# Nanobody variants against a bacterial cytoplasmic protein

Target, a bacterial cytoplasmic protein or one domain of it: MIESKEVATKISELMLNIGKELNESVFLVQEQCSESEFFIYRRQVGIIMGNILLDVLNPLYEKHADLKPRELK

Starting nanobody (the binder), numbered sequentially: EVQLQASGGGLVQAGGSLRLSCAASGRTDDLLIMAWFRQAPGKEREFVTAILLSSGSSSYTDSVKGRFTISRDNAKNTVYLEMNSLKPEDTAVYYCATTDNFNNFNFDSEKQYDYWGQGTQVTVSS

Modelled complex:
Amino acid sequence: MIESKEVATKISELMLNIGKELNESVFLVQEQCSESEFFIYRRQVGIIMGNILLDVLNPLYEKHADLKPRELK
Amino acid sequence: EVQLQASGGGLVQAGGSLRLSCAASGRTDDLLIMAWFRQAPGKEREFVTAILLSSGSSSYTDSVKGRFTISRDNAKNTVYLEMNSLKPEDTAVYYCATTDNFNNFNFDSEKQYDYWGQGTQVTVSS
Repeated sequence: MIESKEVATKISELMLNIGKELNESVFLVQEQCSESEFFIYRRQVGIIMGNILLDVLNPLYEKHADLKPRELK
Repeated sequence: EVQLQASGGGLVQAGGSLRLSCAASGRTDDLLIMAWFRQAPGKEREFVTAILLSSGSSSYTDSVKGRFTISRDNAKNTVYLEMNSLKPEDTAVYYCATTDNFNNFNFDSEKQYDYWGQGTQVTVSS
């Protein structure tokens, strides 16, 4: 995975912000769309977030453990 | 709304193998991730491994890498943990856990998982 700690830091921050925005989008759909639309959308976002965590963030933090946020531990 | 049944534990000598199963029933279509945790006597429950149900991507705690393999059979709503080269320190109650709501980025925390099985005992004798 990414060797540079400087680059890894920027990618970690980017991915965490994307996750936050994805969660906010699920809340928007919950508030303003039908229940069936909400469950379909939430499932798709959940799949995306899982891939970010296990395919990007987890390998990144295995290389750069000090970047891992406390709430992830 | 989701029930998990863990099975396959037992007594085995060091160096031996076991295969654990975790079968999900109920409202299983939206499940995102399955994980195994374990708790040795007098210790906190710890993360062992997890698998994304959509892709099969997996992660392992360092102490089991190369020895344990998680796999899934989505048609049966079942996840397996093949444990090889077992050591006495692997002795624990093994719990499977899952969730349909992936609200945060912490797949190795107990708080991520809404549904838990009752556990299955694994005992590794020297």

All structures and outcomes are in silico predictions, not measurements of binding.

## CDR1, CDR2 and neighbouring positions

The binder edit S57→R leaves the modelled interface essentially unchanged and is not kept. In CDR2, a hydrogen bond to target D55 becomes a salt bridge. Elsewhere, binder D29 loses its backbone hydrogen bond to target R43 and binder F107 leaves target L54, which may offset the new charge pair.

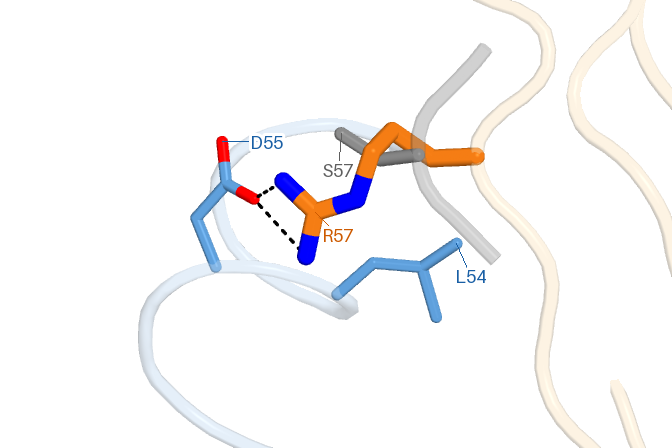
S57→R beside target L54 and D55, with the old side chain in gray, the new one in orange and target residues in blue. Dashes in these pictures mark polar contacts in a single prediction; the discussion ignores those that don't recur across predictions.

S54→K/S55→P/N106→D underperforms in silico and is dropped. Originally, binder S54 rests against target I47, S55 grazes target N51, and N106 lies along target E71, hydrogen bonding to its backbone. The variant cannot be placed reliably. Proline may distort CDR2, or aspartate may be repelled by E71, but the effects are inseparable.

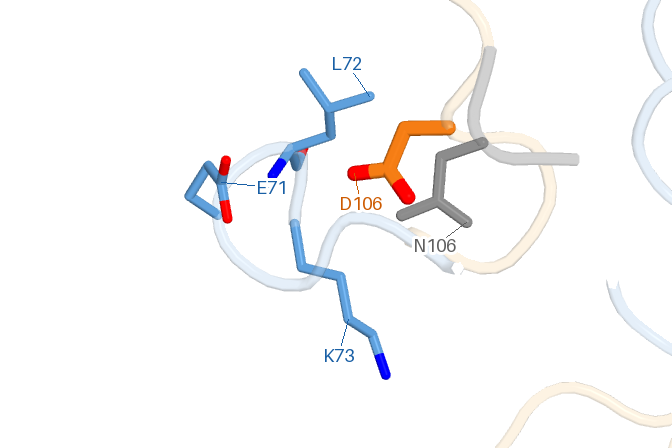
N106→D with target E71, L72 and K73.

D30→E makes no appreciable difference, so D30 stays. The longer CDR1 side chain still touches target R43 but no longer forms the salt bridge, and binder N106 loses its packing against target E71. That salt bridge appears dispensable.

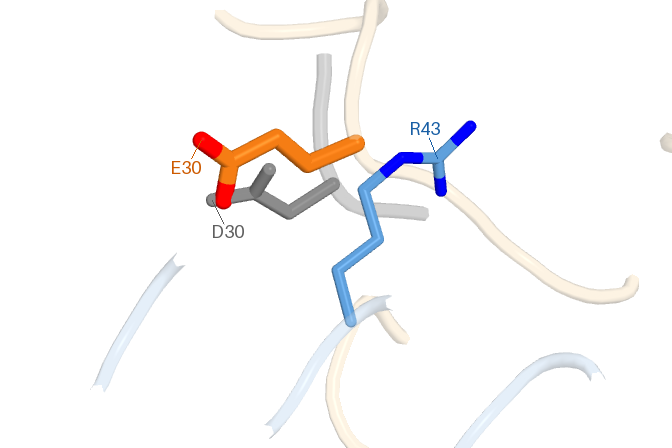
D30→E next to target R43.

With L32→F/D100→E, the modelled interface deteriorates, and neither edit is kept. Phenylalanine extends the CDR1 contact from target G46 to I47, while CDR3 position 100 only brushes target R42 with either acid. Binder N106 again loses packing against target E71. These small shifts do not clearly explain the decline.

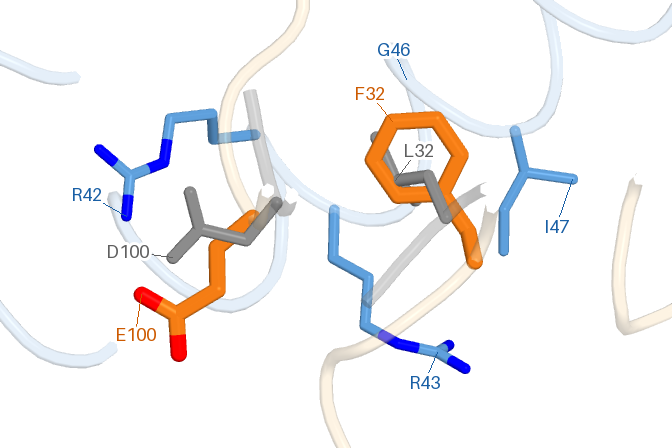
L32→F/D100→E with target R42, R43, G46 and I47.

L52→P underperforms by a wide margin and is discarded. Binder L52, in CDR2, covers target G50 and L54, whereas the proline variant has no dependable binding geometry. Glycine leaves an opening on a helix surface that leucine can fill. Proline probably loses that fit and may also strain the binder's backbone.

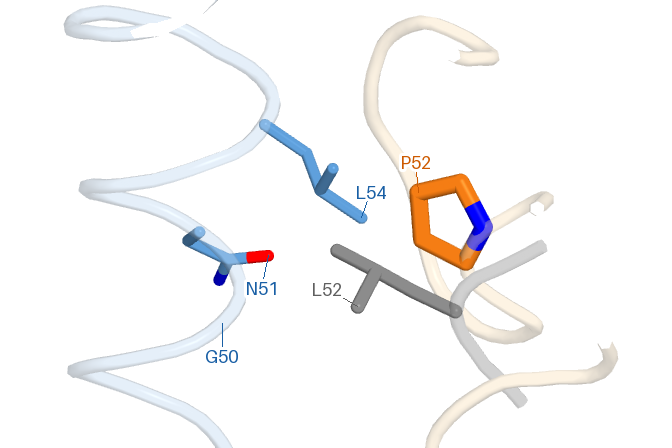
L52→P facing target G50, N51 and L54.

The modelled interface deteriorates sharply with L32→Y/S55→V/F102→I, which is also set aside. Before the edits, binder L32 meets target G46, S55 skims target N51, and CDR3 residue F102 spreads across target G46, M49, G50 and L53. No trustworthy arrangement emerges afterwards. A changed fit over the glycines is plausible, though no single edit can be blamed.

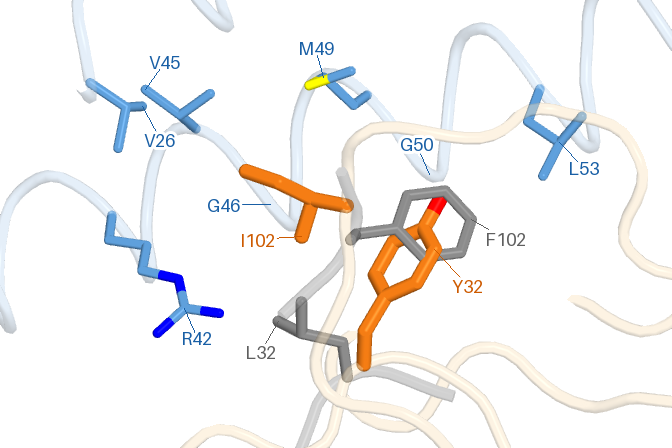
F102→I and L32→Y with target V26, R42, V45, G46, M49, G50 and L53.

L52→Y/S57→V falls far behind the starting design in silico and is not retained. The variant's position on the target is uncertain. Tyrosine may be too bulky for leucine's place over target G50 and L54, and valine cannot reproduce serine's side-chain hydrogen bond to target D55.

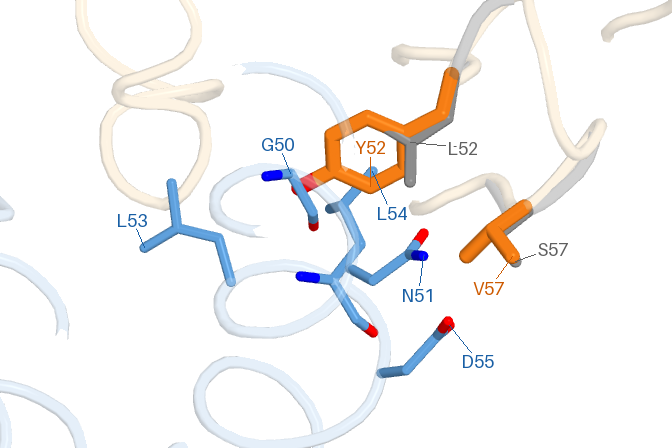
L52→Y/S57→V laid onto the earlier design's pose, with target G50, N51, L53, L54 and D55.

## CDR3 and its surroundings

D108→V improves the modelled interface and becomes the best design so far. This CDR3 position gives up a salt bridge with target K68 for nonpolar contact with target L72. Exposed charge pairs compete with water, so covering a leucine may be worth more here.

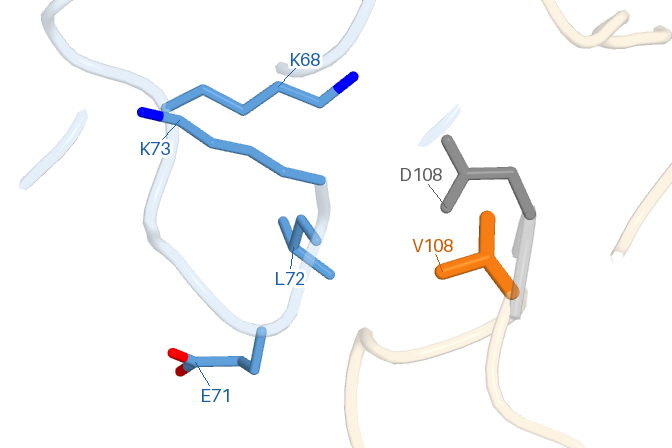
D108→V among target K68, E71, L72 and K73.

Relative to that design, L32→F/S59→I/F105→L underperforms severely and is dropped, with no reliable complex predicted. It alters the contact of binder L32 with target G46 and removes the hydroxyl through which S59 bonds to target N58. It also shrinks F105, whose ring sits among target L16, G19, M49, I52, L53, L57 and L72. Underfilling that pocket is a likely contributor, though not an isolated one.

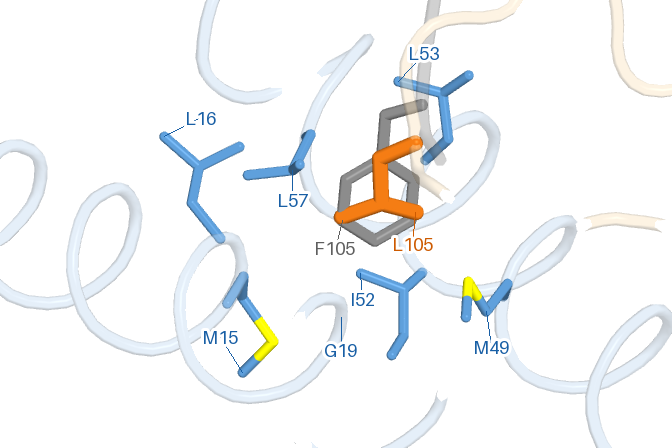
F105→L with target M15, L16, G19, M49, I52, L53 and L57.

N103→V causes a large deterioration of the modelled interface and is not kept. Binder N103 only grazes target N23 and M49. The valine variant makes a backbone hydrogen bond to N23, while binder N101 loses contact with target R42. These changes hardly account for so large a drop; a β-branched residue may suit this part of CDR3 poorly.

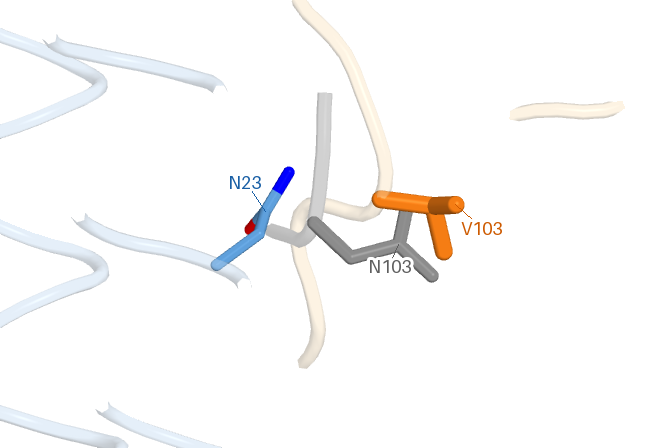
N103→V beside target N23.

## Around the target's G46–L54 helical face

S54→F underperforms the best design so far in silico, so serine remains. Either residue lies against target I47, and the ring finds no additional partner. Binder D30 gains packing against target R43, while N106 loses it against target E71. The extra bulk seems to shift neighbouring contacts without benefit.

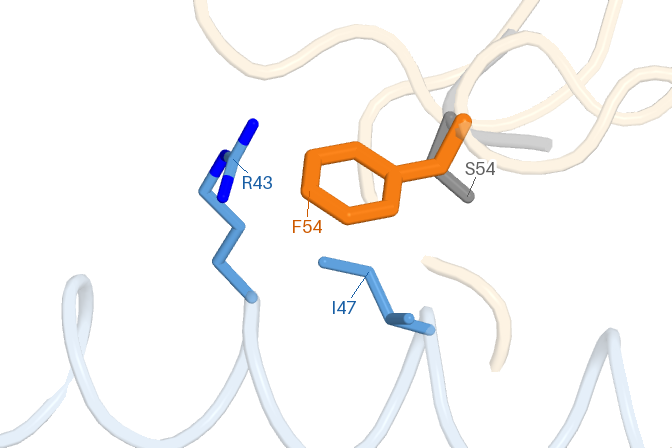
S54→F with target R43 and I47.

The modelled interface improves with S57→R/F107→I, and both edits are carried forward. Arginine again trades the hydrogen bond to target D55 for a salt bridge. The smaller I107 keeps target L53 but releases L54. In binder CDR1, D30 replaces D29 in backbone bonding to target R43, which L32 now also touches, while binder F102 leaves target L53. Since S57→R alone was neutral in the starting design, the gain may depend on I107 or on the changed background.

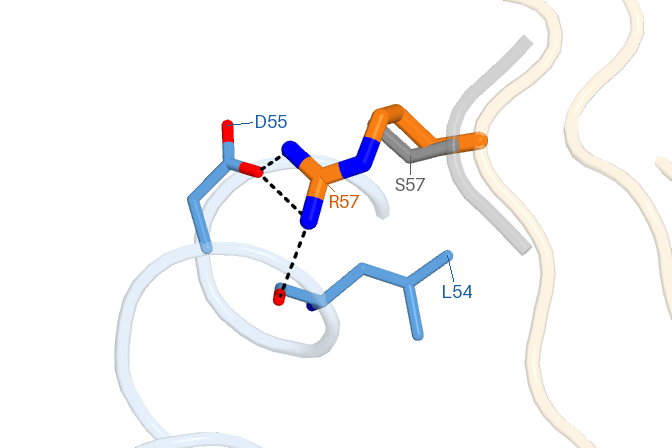
S57→R near target L54 and D55.

F102→M outperforms that design in silico and becomes the best design so far. Methionine keeps target M49 and G50, gives up G46 and reaches L53. Its flexible, unbranched chain may follow the helix surface better than a rigid ring. The gain comes even though binder L32 leaves target R43 and binder S54 leaves target I47.

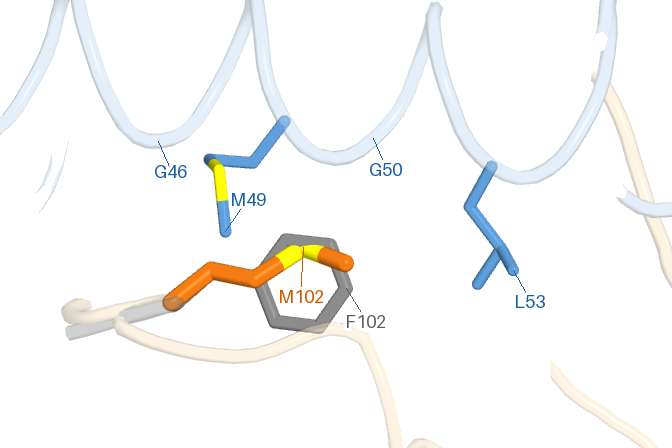
F102→M over target G46, M49, G50 and L53.

When N103→V is applied to this background, the modelled interface deteriorates, and asparagine stays. Valine keeps only a glancing contact with target N23, and binder M102 loses target L53. Both results at position 103 suggest that it helps arrange its CDR3 neighbours despite making little contact itself.

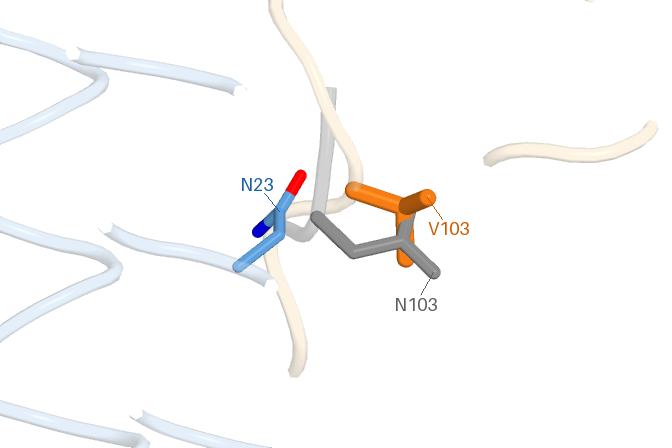
N103→V with target N23.

I33→L/S58→T/N106→A improves the modelled interface, and all three edits are retained. Binder position 33 has no consistent target contact either way, and position 58 only brushes target L54. Alanine gives up the hydrogen bond from N106 to the target E71 backbone and most of its contact with L72, while binder S54 regains target I47. Direct contacts do not explain the gain, which may reflect how the loops settle.

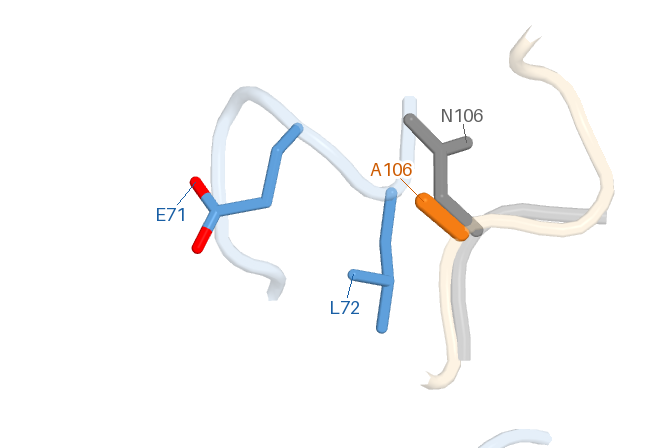
N106→A next to target E71 and L72.

## The target's R42–R43 patch and the adjoining nonpolar surface

D30→E/L32→D underperforms heavily in silico and is discarded. Binder residue 30 swaps its backbone hydrogen bond to target R43 for contact with F39. Residue 32 abandons target G46 and I47 for a salt bridge with R43. Binder L31 and D100 gain backbone hydrogen bonds to target R43 and R42 respectively, but M102 loses target L53. As D30→E was neutral earlier, the loss of leucine's nonpolar cover is the likelier cause.

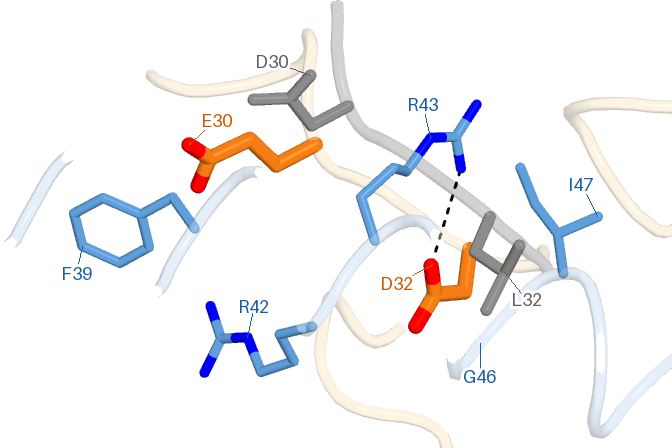
D30→E/L32→D with target F39, R42, R43, G46 and I47.

With L52→I/S54→R/F105→L, the modelled interface deteriorates greatly, and the edits are dropped. No credible placement remains for comparison. The variant changes the branching of the side chain over target G50 and L54, puts a large cation by target I47, and removes the ring from the pocket lined by target L16, M49 and L53. Any of these could be responsible.

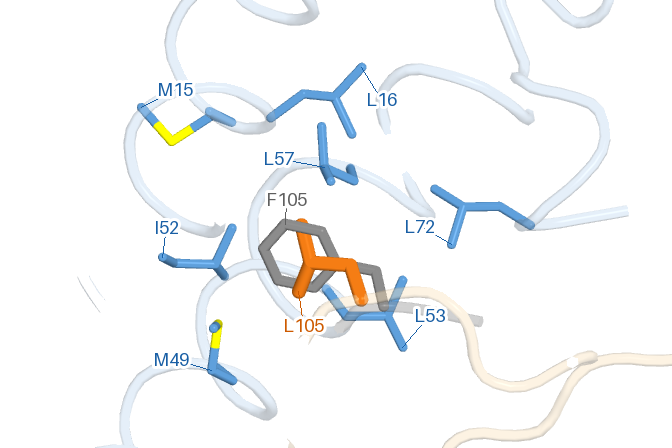
F105→L with target M15, L16, M49, I52, L53, L57 and L72.

M102→I/I107→F/V108→N trails the best design so far by a large margin in silico and is not kept. Binder I102 touches target G46 and M49 but misses G50 and L53, while F107 still meets L53. N108 replaces nonpolar contact with target L72 by hydrogen bonds to the L72 and K73 backbone. Binder N103 gains a backbone bond to target N23, and S54 loses target I47. The added polar contacts apparently fail to repay the lost packing.

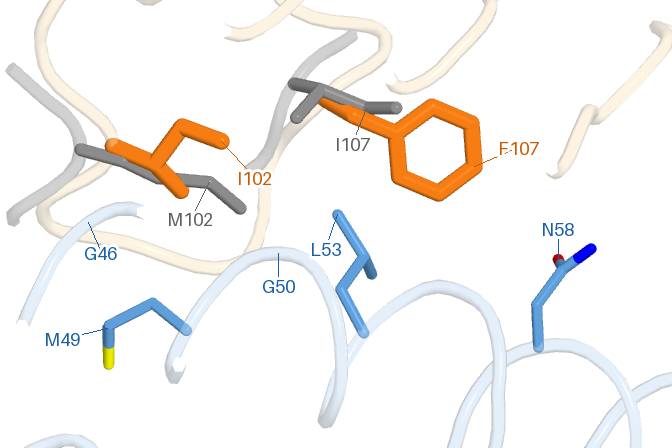
M102→I and I107→F with target G46, M49, G50, L53 and N58.

D100→V underperforms in silico, so aspartate is kept. Its salt bridge with target R42 is reduced to simple packing, and binder M102 loses target G50 and L53. New backbone hydrogen bonds, from binder L31 to target R43 and from M102 and N104 to target N23, do not compensate. D100 may help hold CDR3 in register with the helix.

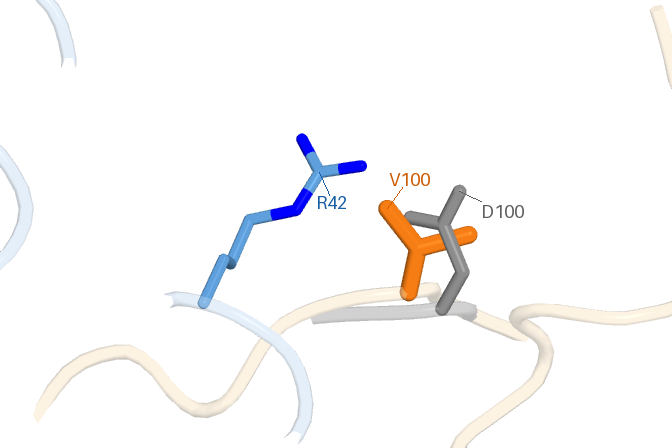
D100→V beside target R42.

## The complete complex

The overall best design carries I33→L/S57→R/S58→T/F102→M/N106→A/F107→I/V108 in place of D108. It far outperforms the starting nanobody in silico, and its interface is predicted with confidence.

Final sequence: EVQLQASGGGLVQAGGSLRLSCAASGRTDDLLLMAWFRQAPGKEREFVTAILLSSGRTSYTDSVKGRFTISRDNAKNTVYLEMNSLKPEDTAVYYCATTDNMNNFAIVSEKQYDYWGQGTQVTVSS

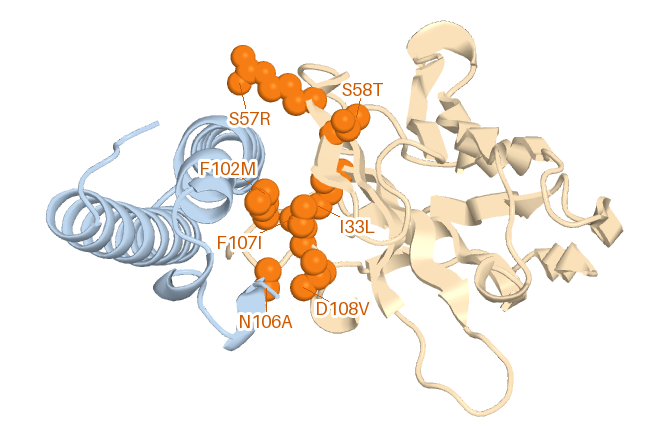
The whole final complex, with the target in pale blue, the binder in pale orange and side chains that differ from the start as orange spheres.

## What the target wants from a binder

The predictions favor close nonpolar cover of the target's G46–L54 helical face, with binder L32 over G46 and I47, L52 over G50 and L54, and a flexible M102 across M49, G50 and L53. Binder F105 supplies an aromatic ring to the pocket between target L16, G19, M49, I52, L53, L57 and L72. Beside it, compact aliphatic residues suit positions 107 and 108, against target L53 and L72.

At the edges, the best model pairs binder D100 with target R42 and binder R57 with target D55, although the arginine alone brings no predicted gain. A small serine is favored at binder position 54, and asparagine at 103.

Single edits argue against proline at binder position 52, phenylalanine at 54, and valine at 100 or 103. Replacing L32, leucine at 105 and isoleucine at 102 also look unfavorable, but were tried only in combination. Above all, the predictions disfavor giving up the central nonpolar packing in exchange for extra hydrogen bonds or salt bridges.